Nanobody design against a bacterial DUF4148 domain-containing protein

The target is a bacterial DUF4148 domain-containing protein: MKSTTYSLTRKTLILAGLIAATLGAVTAEAGPGRYRFNQDNAPGWTLMAPAERSEFQTKMRSAKTYGDCKATQAEHHMAMEARAKEKGVTLLAPRNNACDQMKARGFIK

The starting nanobody, numbered sequentially, is our first template: QVQLVESGGGLVQPGRSLRLSCAASGYTLSKSSTAWYRQAPGKQRELVASIFLSGSTSYADSVKGRFTISRDNGKNTVYLQMNSLKPEDTAVYYCNVYPRPYWGQGTQVTVSS

A model of the two together, with the target as the first chain:
């Protein structure tokens, strides 16, 4: 008799382990640091001078809620669209939404 | 043409209060988030208080509990009520309309014995 219990138990334990791991609570850990802004998550990052990047980061971090973050992001996006048009360049969408990531990581509610 | 005019600064003793005003012309303040910044001599400009489109507010840790930002849409004016003033609050205070940005000329606040 093949160790059917052994093989099924191993496969079942592996599947149950994977299922338990996949069913485990996914909690966003709030790290001690700050959310990092860059060209992948900030509209018009390359169109901003360093001082403007500092002001943008300060303003985004001052938002306490997802709604205020999204509103600030939208205000910034509109300004960067106007700047891109003035400079004759296309404003590319960021790869990541900073407000979504900040909420998922526990920086805002 | 957009103008932001700050007023209400002055020389006061520690522990006293001041109310700063930022009156806007040529722009409706309720259409953008607005903030107060300050700059002390030899220091970088720092964010003091923000009022968002939603009406919610945010403050720097150094002023939380002492300063209150508010907006009067009927007067197209944003205020900063500054209570329990300390010498370290000495600075030029600017209002700002994000993210254009529009800045006022600033108003001096001096807290000294």

All structures and effects on binding here are computed estimates, untested by experiment.

If S32G, Y98G and P99F were the only differences from the template, would predicted binding remain the same? No, it increases greatly, and this variant becomes the template. In the binder's CDR3, Tyr98 lay against target Lys59, Thr72 and His76. Phe99 takes over that helical surface, keeps proline's contact with Glu75 and also reaches Phe56, while Gly98 and CDR1's Gly32 only graze the target. The ring seems better placed at 99, though the substitutions share the credit.

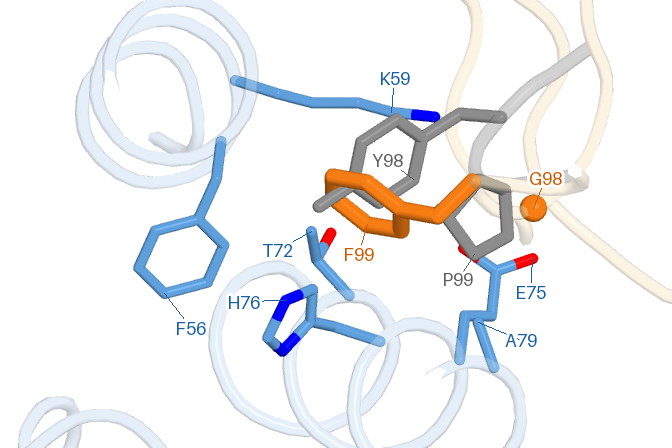
P99F and Y98G near target Phe56, Lys59 and His76, with old side chains gray, new ones orange and target residues blue. Each close-up shows one of several predicted models, with close polar atoms joined by dashes; the text follows the consensus of the predictions, so the two can differ.

How would S33E, S56A and S58D change the binder's engagement with the target? They are predicted to weaken it sharply, leaving no reliable pose, so the template stays. Binder Ser33 hydrogen-bonded to target Lys59 and Glu75, and CDR2's Ser56 to Asp68. Alanine cannot make that bond, and added acids may be repelled by Glu75 and Asp68.

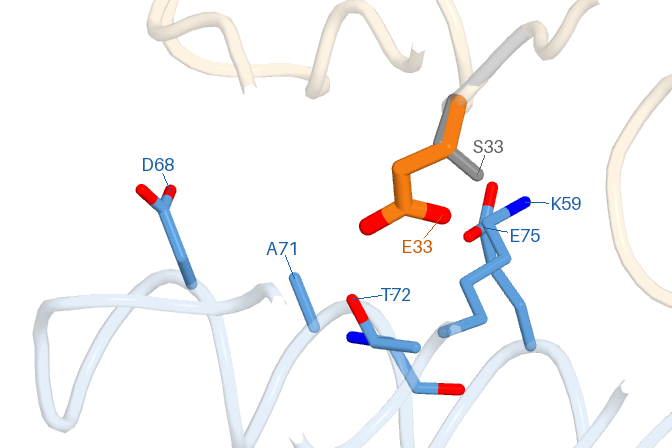
S33E on the template's pose, near target Lys59 and Glu75.

What would you expect F99P to do to binding strength, if anything? The prediction is weaker binding, so we keep Phe99. Proline retains only Glu75 of the target patch that phenylalanine covered, and framework Tyr37 loses target Glu55. This lone substitution shows that the aromatic ring contributes.

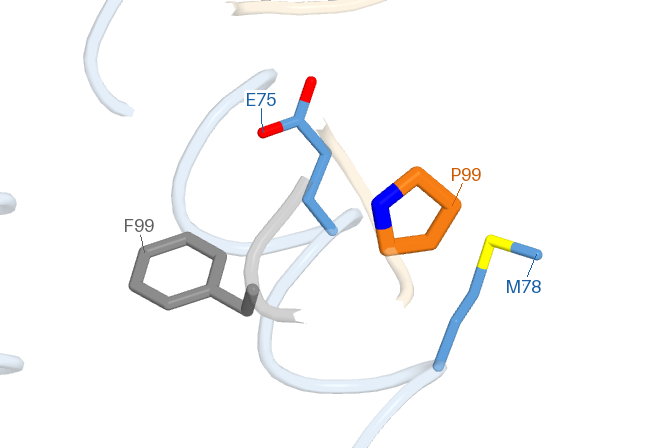
F99P on the variant's pose, near target Glu75 and Met78.

Does binding survive G32S, S58A and G98Y intact? No, modelled binding falls steeply, with no dependable pose, and the variant is dropped. Binder Ser58 had rested on target Ser62, and both glycines made only glancing contact. Tyr98 was accommodated beside Pro99, so it may now compete with Phe99 for the same surface.

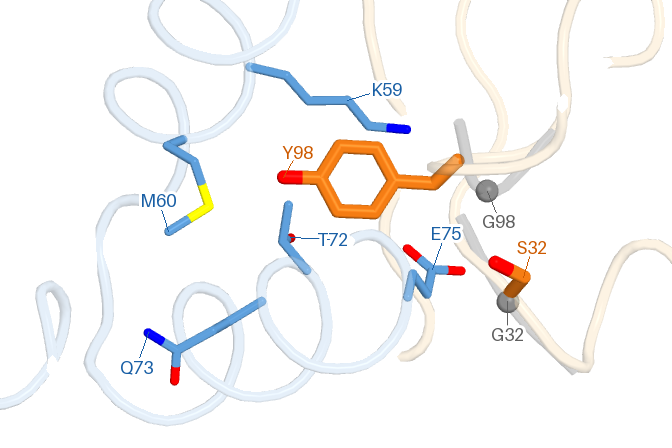
G98Y and G32S on the template's pose, near target Lys59, Thr72 and Glu75.

With S33N, F52I and S54R as the only differences, would binding stay the same? No, it is predicted to decrease greatly, and the template stands. Without a credible pose, we know only what is replaced: Ser33's bonding side chain, Ser54's hydrogen-bond donor to target Asp68, and CDR2's Phe52 ring over target Ser62, Ala63 and Asp68. Branched isoleucine may fit poorly where a flat ring lay.

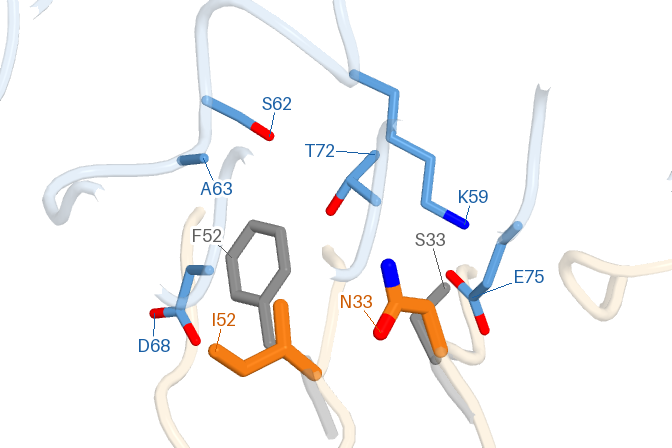
F52I and S33N on the template's pose, near target Lys59, Ser62 and Asp68.

How would S33I and F52Y change engagement? They strengthen it in the model, giving a new template. Tyr52 keeps phenylalanine's packing and adds a hydrogen bond to the backbone of target Lys59. Ile33 gives up serine's hydrogen bonds to lean on that lysine, whose long hydrocarbon stem can suit a nonpolar neighbor. Binder Tyr27 and Tyr37 gain bonds to target Glu75 and Lys59 respectively, apparently helping to offset losses that include the salt bridge from binder Arg45 to target Glu55.

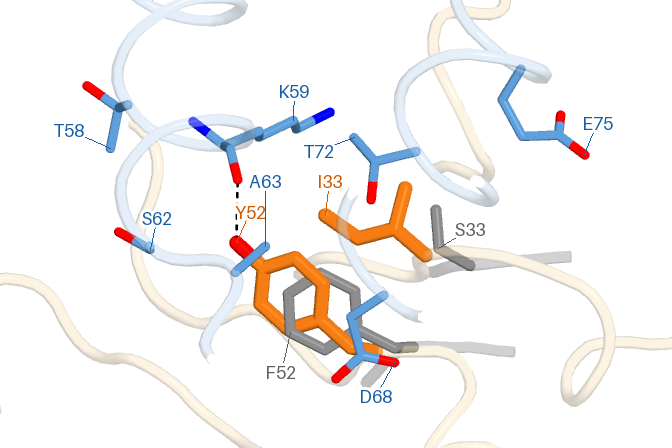
F52Y and S33I near target Lys59, Ser62, Asp68 and Glu75.

What might Y52F and S56T do to binding strength? They are expected to weaken it, and neither is kept. Phe52 still packs but cannot bond to the backbone of target Lys59, and binder Tyr37 and Leu47 also lose that lysine. Position 56 switches its hydrogen bond from target Lys64 to Asp68. The tyrosine hydroxyl looks useful, although threonine may share the blame.

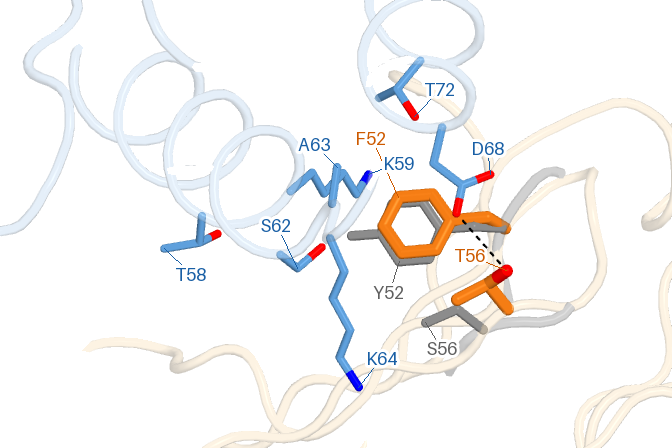
Y52F and S56T near target Lys59, Lys64 and Asp68.

Does binding come through S56G and F99I intact? No, predicted binding is far weaker, no pose is convincing, and we retain the template. Glycine removes the hydroxyl that bonded to target Lys64, and isoleucine probably cannot span the surface from target Phe56 to His76 as the ring did.

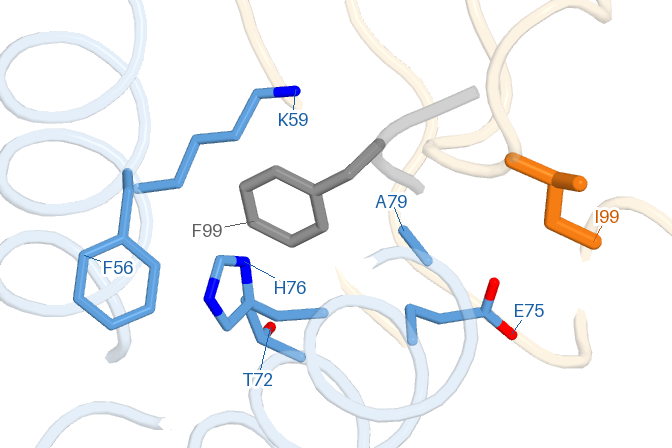
F99I on the template's pose, near target Phe56, Lys59 and His76.

If L53K were the only difference, would binding remain the same? No, it is predicted to increase, and Lys53 enters the template. Like leucine, this CDR2 lysine packs against target Ala71, though the position's backbone bond to Asp68 disappears. Binder Ile33 gains a backbone bond to target Glu75, while Ser56 loses target Lys64. A positive charge may suit the nearby target acids, but no salt bridge appears, and the contacts do not clearly explain the gain.

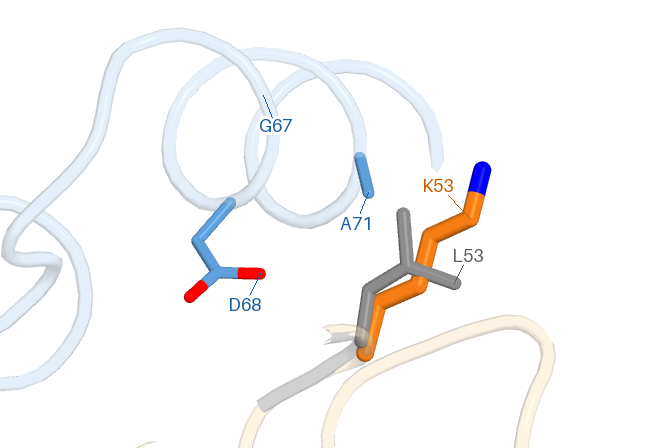
L53K near target Asp68 and Ala71.

How would Y52R and F99L alter engagement? They weaken it greatly in the prediction, with no trustworthy pose, so both are discarded. Binder Tyr52 was by now bonding to the backbones of target Lys59 and Ala63. Flexible arginine may reproduce that geometry poorly, and leucine offers a smaller face than Phe99. Either lost ring could be responsible.

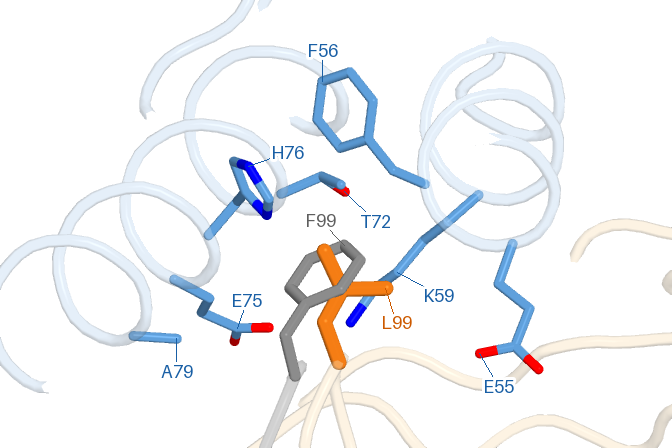
F99L near target Phe56, Lys59 and His76.

What would you expect from Y27N, I33G and Y52S? Much weaker computed binding, without a reliable pose, so the template is unchanged. Each binder side chain shrinks. Asparagine may fall short of Tyr27's partner, target Glu75, glycine has no side chain to lay against target Lys59, and serine's hydroxyl lacks tyrosine's reach.

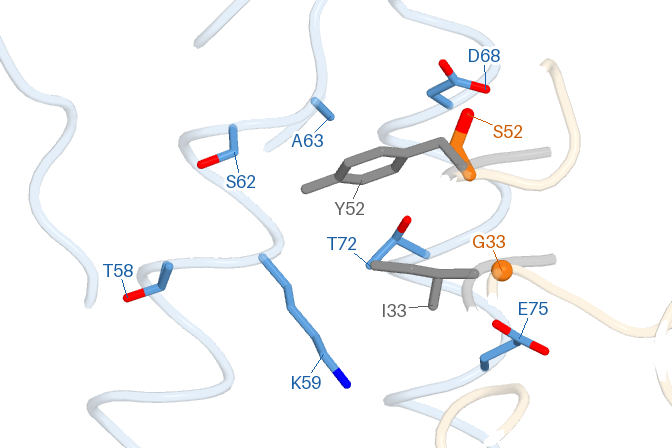
Y52S and I33G on the template's pose, near target Lys59, Ser62 and Glu75.

Does binding survive A35L, G98E and F99I intact? No, it is predicted to drop sharply, no pose holds up, and we set the variant aside. Binder Ala35 just brushed target Lys59, and Gly98 bonded to it through the backbone. Larger side chains may crowd that lysine, but the loss of Phe99 could also explain the result.

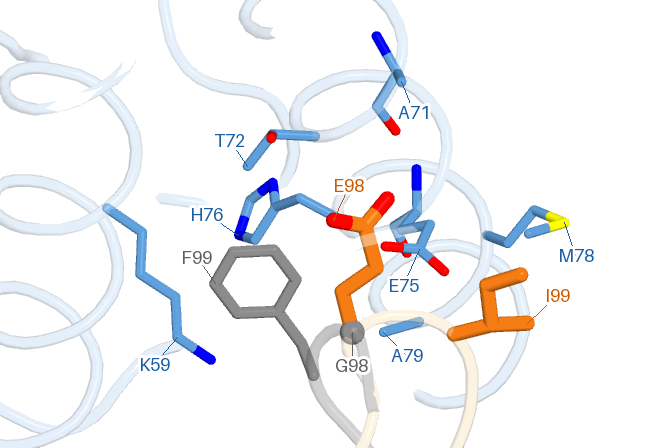
F99I and G98E on the template's pose, near target Lys59, Glu75 and His76.

If Y52F, K53L and F99P were the only differences, would binding hold steady? No, modelled binding decreases greatly, and the template stays. Phe52 loses tyrosine's bonds to the target backbone, Leu53 trades packing on target Ala71 for a backbone bond to Asp68, and Pro99 reaches only target Ala74 and Glu75. Binder Tyr27 and Tyr37 lose contacts too. Ile33 packs more widely, apparently without making up the difference.

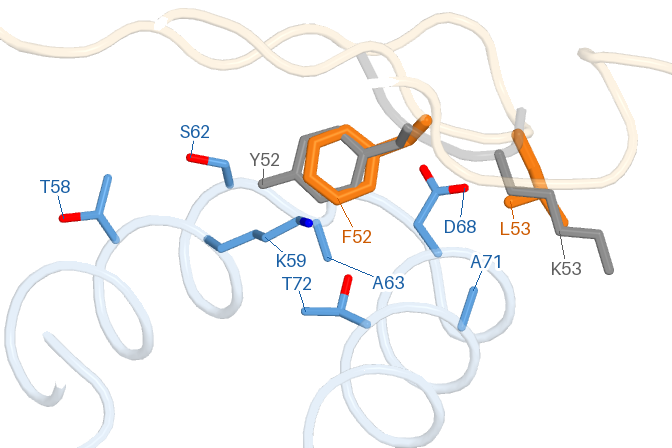
Y52F and K53L near target Lys59, Ala63, Asp68 and Ala71.

How would Y52N change engagement? It greatly weakens predicted engagement and leaves no credible pose, so Tyr52 stays. Asparagine can form hydrogen bonds, but is probably too short to reach the target backbone while covering Ser62, Ala63 and Asp68. Here a single substitution shows that polarity alone is insufficient.

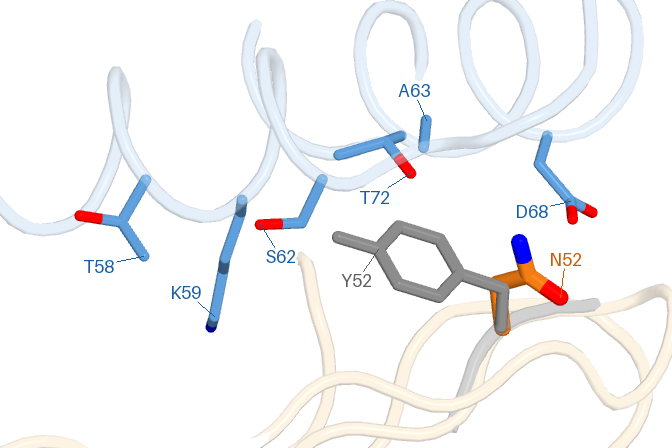
Y52N on the template's pose, near target Ser62, Ala63 and Asp68.

What do you expect K31M and F99Y to do to binding? The estimate is a large loss, with no dependable pose, and neither is adopted. CDR1's Lys31 only skimmed target Ala71, whereas Phe99 was extensively packed. An added hydroxyl may lack room or a partner near target Phe56, though removing the lysine's charge could matter too.

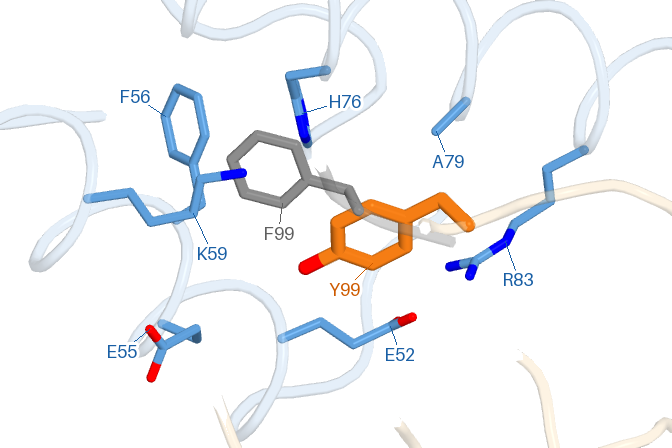
F99Y near target Phe56, Lys59 and His76.

Does binding withstand S54G, T57F and S58G? No, it is expected to weaken severely, no pose is reliable, and we keep the template. Binder Ser54 held target Asp68 by side chain and backbone, Thr57's backbone bonded to target Lys64, and Ser58 grazed target Ser62. Losing the Ser54 hydroxyl, loosening CDR2 with glycines or adding a bulky ring could each disturb this arrangement.

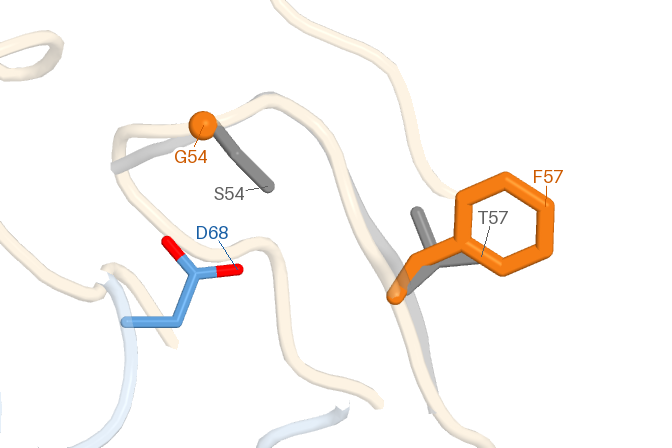
T57F and S54G on the template's pose, near target Asp68.

If I33K were the only difference, would binding remain the same? No, predicted binding decreases greatly, without a convincing pose, so Ile33 stays. Isoleucine packed against target Lys59, and a second positive charge there is plausibly repelled, despite nearby Glu75. Serine and isoleucine, both compact and uncharged, have supported a pose at this position.

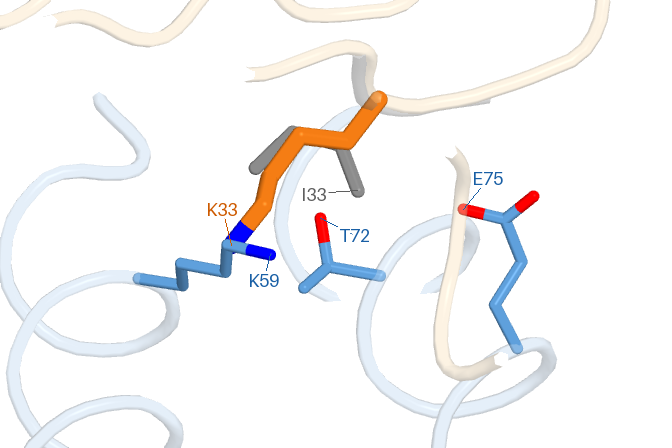
I33K on the template's pose, near target Lys59 and Glu75.

The best design overall carries S32G, S33I, F52Y, L53K, Y98G and P99F, and is predicted to bind far better than the start, with a confidently modelled interface: QVQLVESGGGLVQPGRSLRLSCAASGYTLSKGITAWYRQAPGKQRELVASIYKSGSTSYADSVKGRFTISRDNGKNTVYLQMNSLKPEDTAVYYCNVGFRPYWGQGTQVTVSS

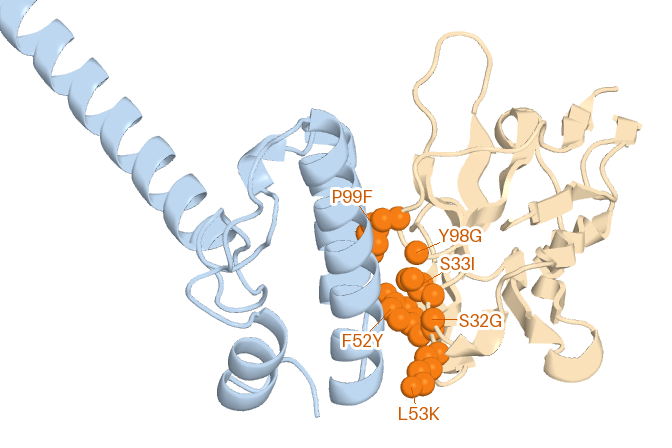
The final complex, with the target pale blue, the binder pale orange and side chains that differ from the start as orange spheres.

So what does this target want from a binder? The predictions favor two aromatic anchors: phenylalanine at 99, across target Phe56, Lys59, Thr72, Glu75 and His76, and tyrosine at 52, covering target Ser62, Ala63 and Asp68 while bonding to the backbone. Target Lys59 lies at the center, met also by binder Ile33, the Gly98 backbone, and framework Tyr37 and Leu47. Around it, the favored design has lysine at 53 against target Ala71, with hydrogen bonds from Ser54 to target Asp68, Tyr27 to target Glu75 and the Thr57 backbone to target Lys64.

The predictions argue most directly against proline at 99, asparagine at 52 and lysine at 33, each tried alone. Less certainly, because they came with other substitutions, they discourage other replacements of either anchor, bulk at 35 or 98, added acids at 33 or 58, and removing the small hydroxyl side chains of CDR2.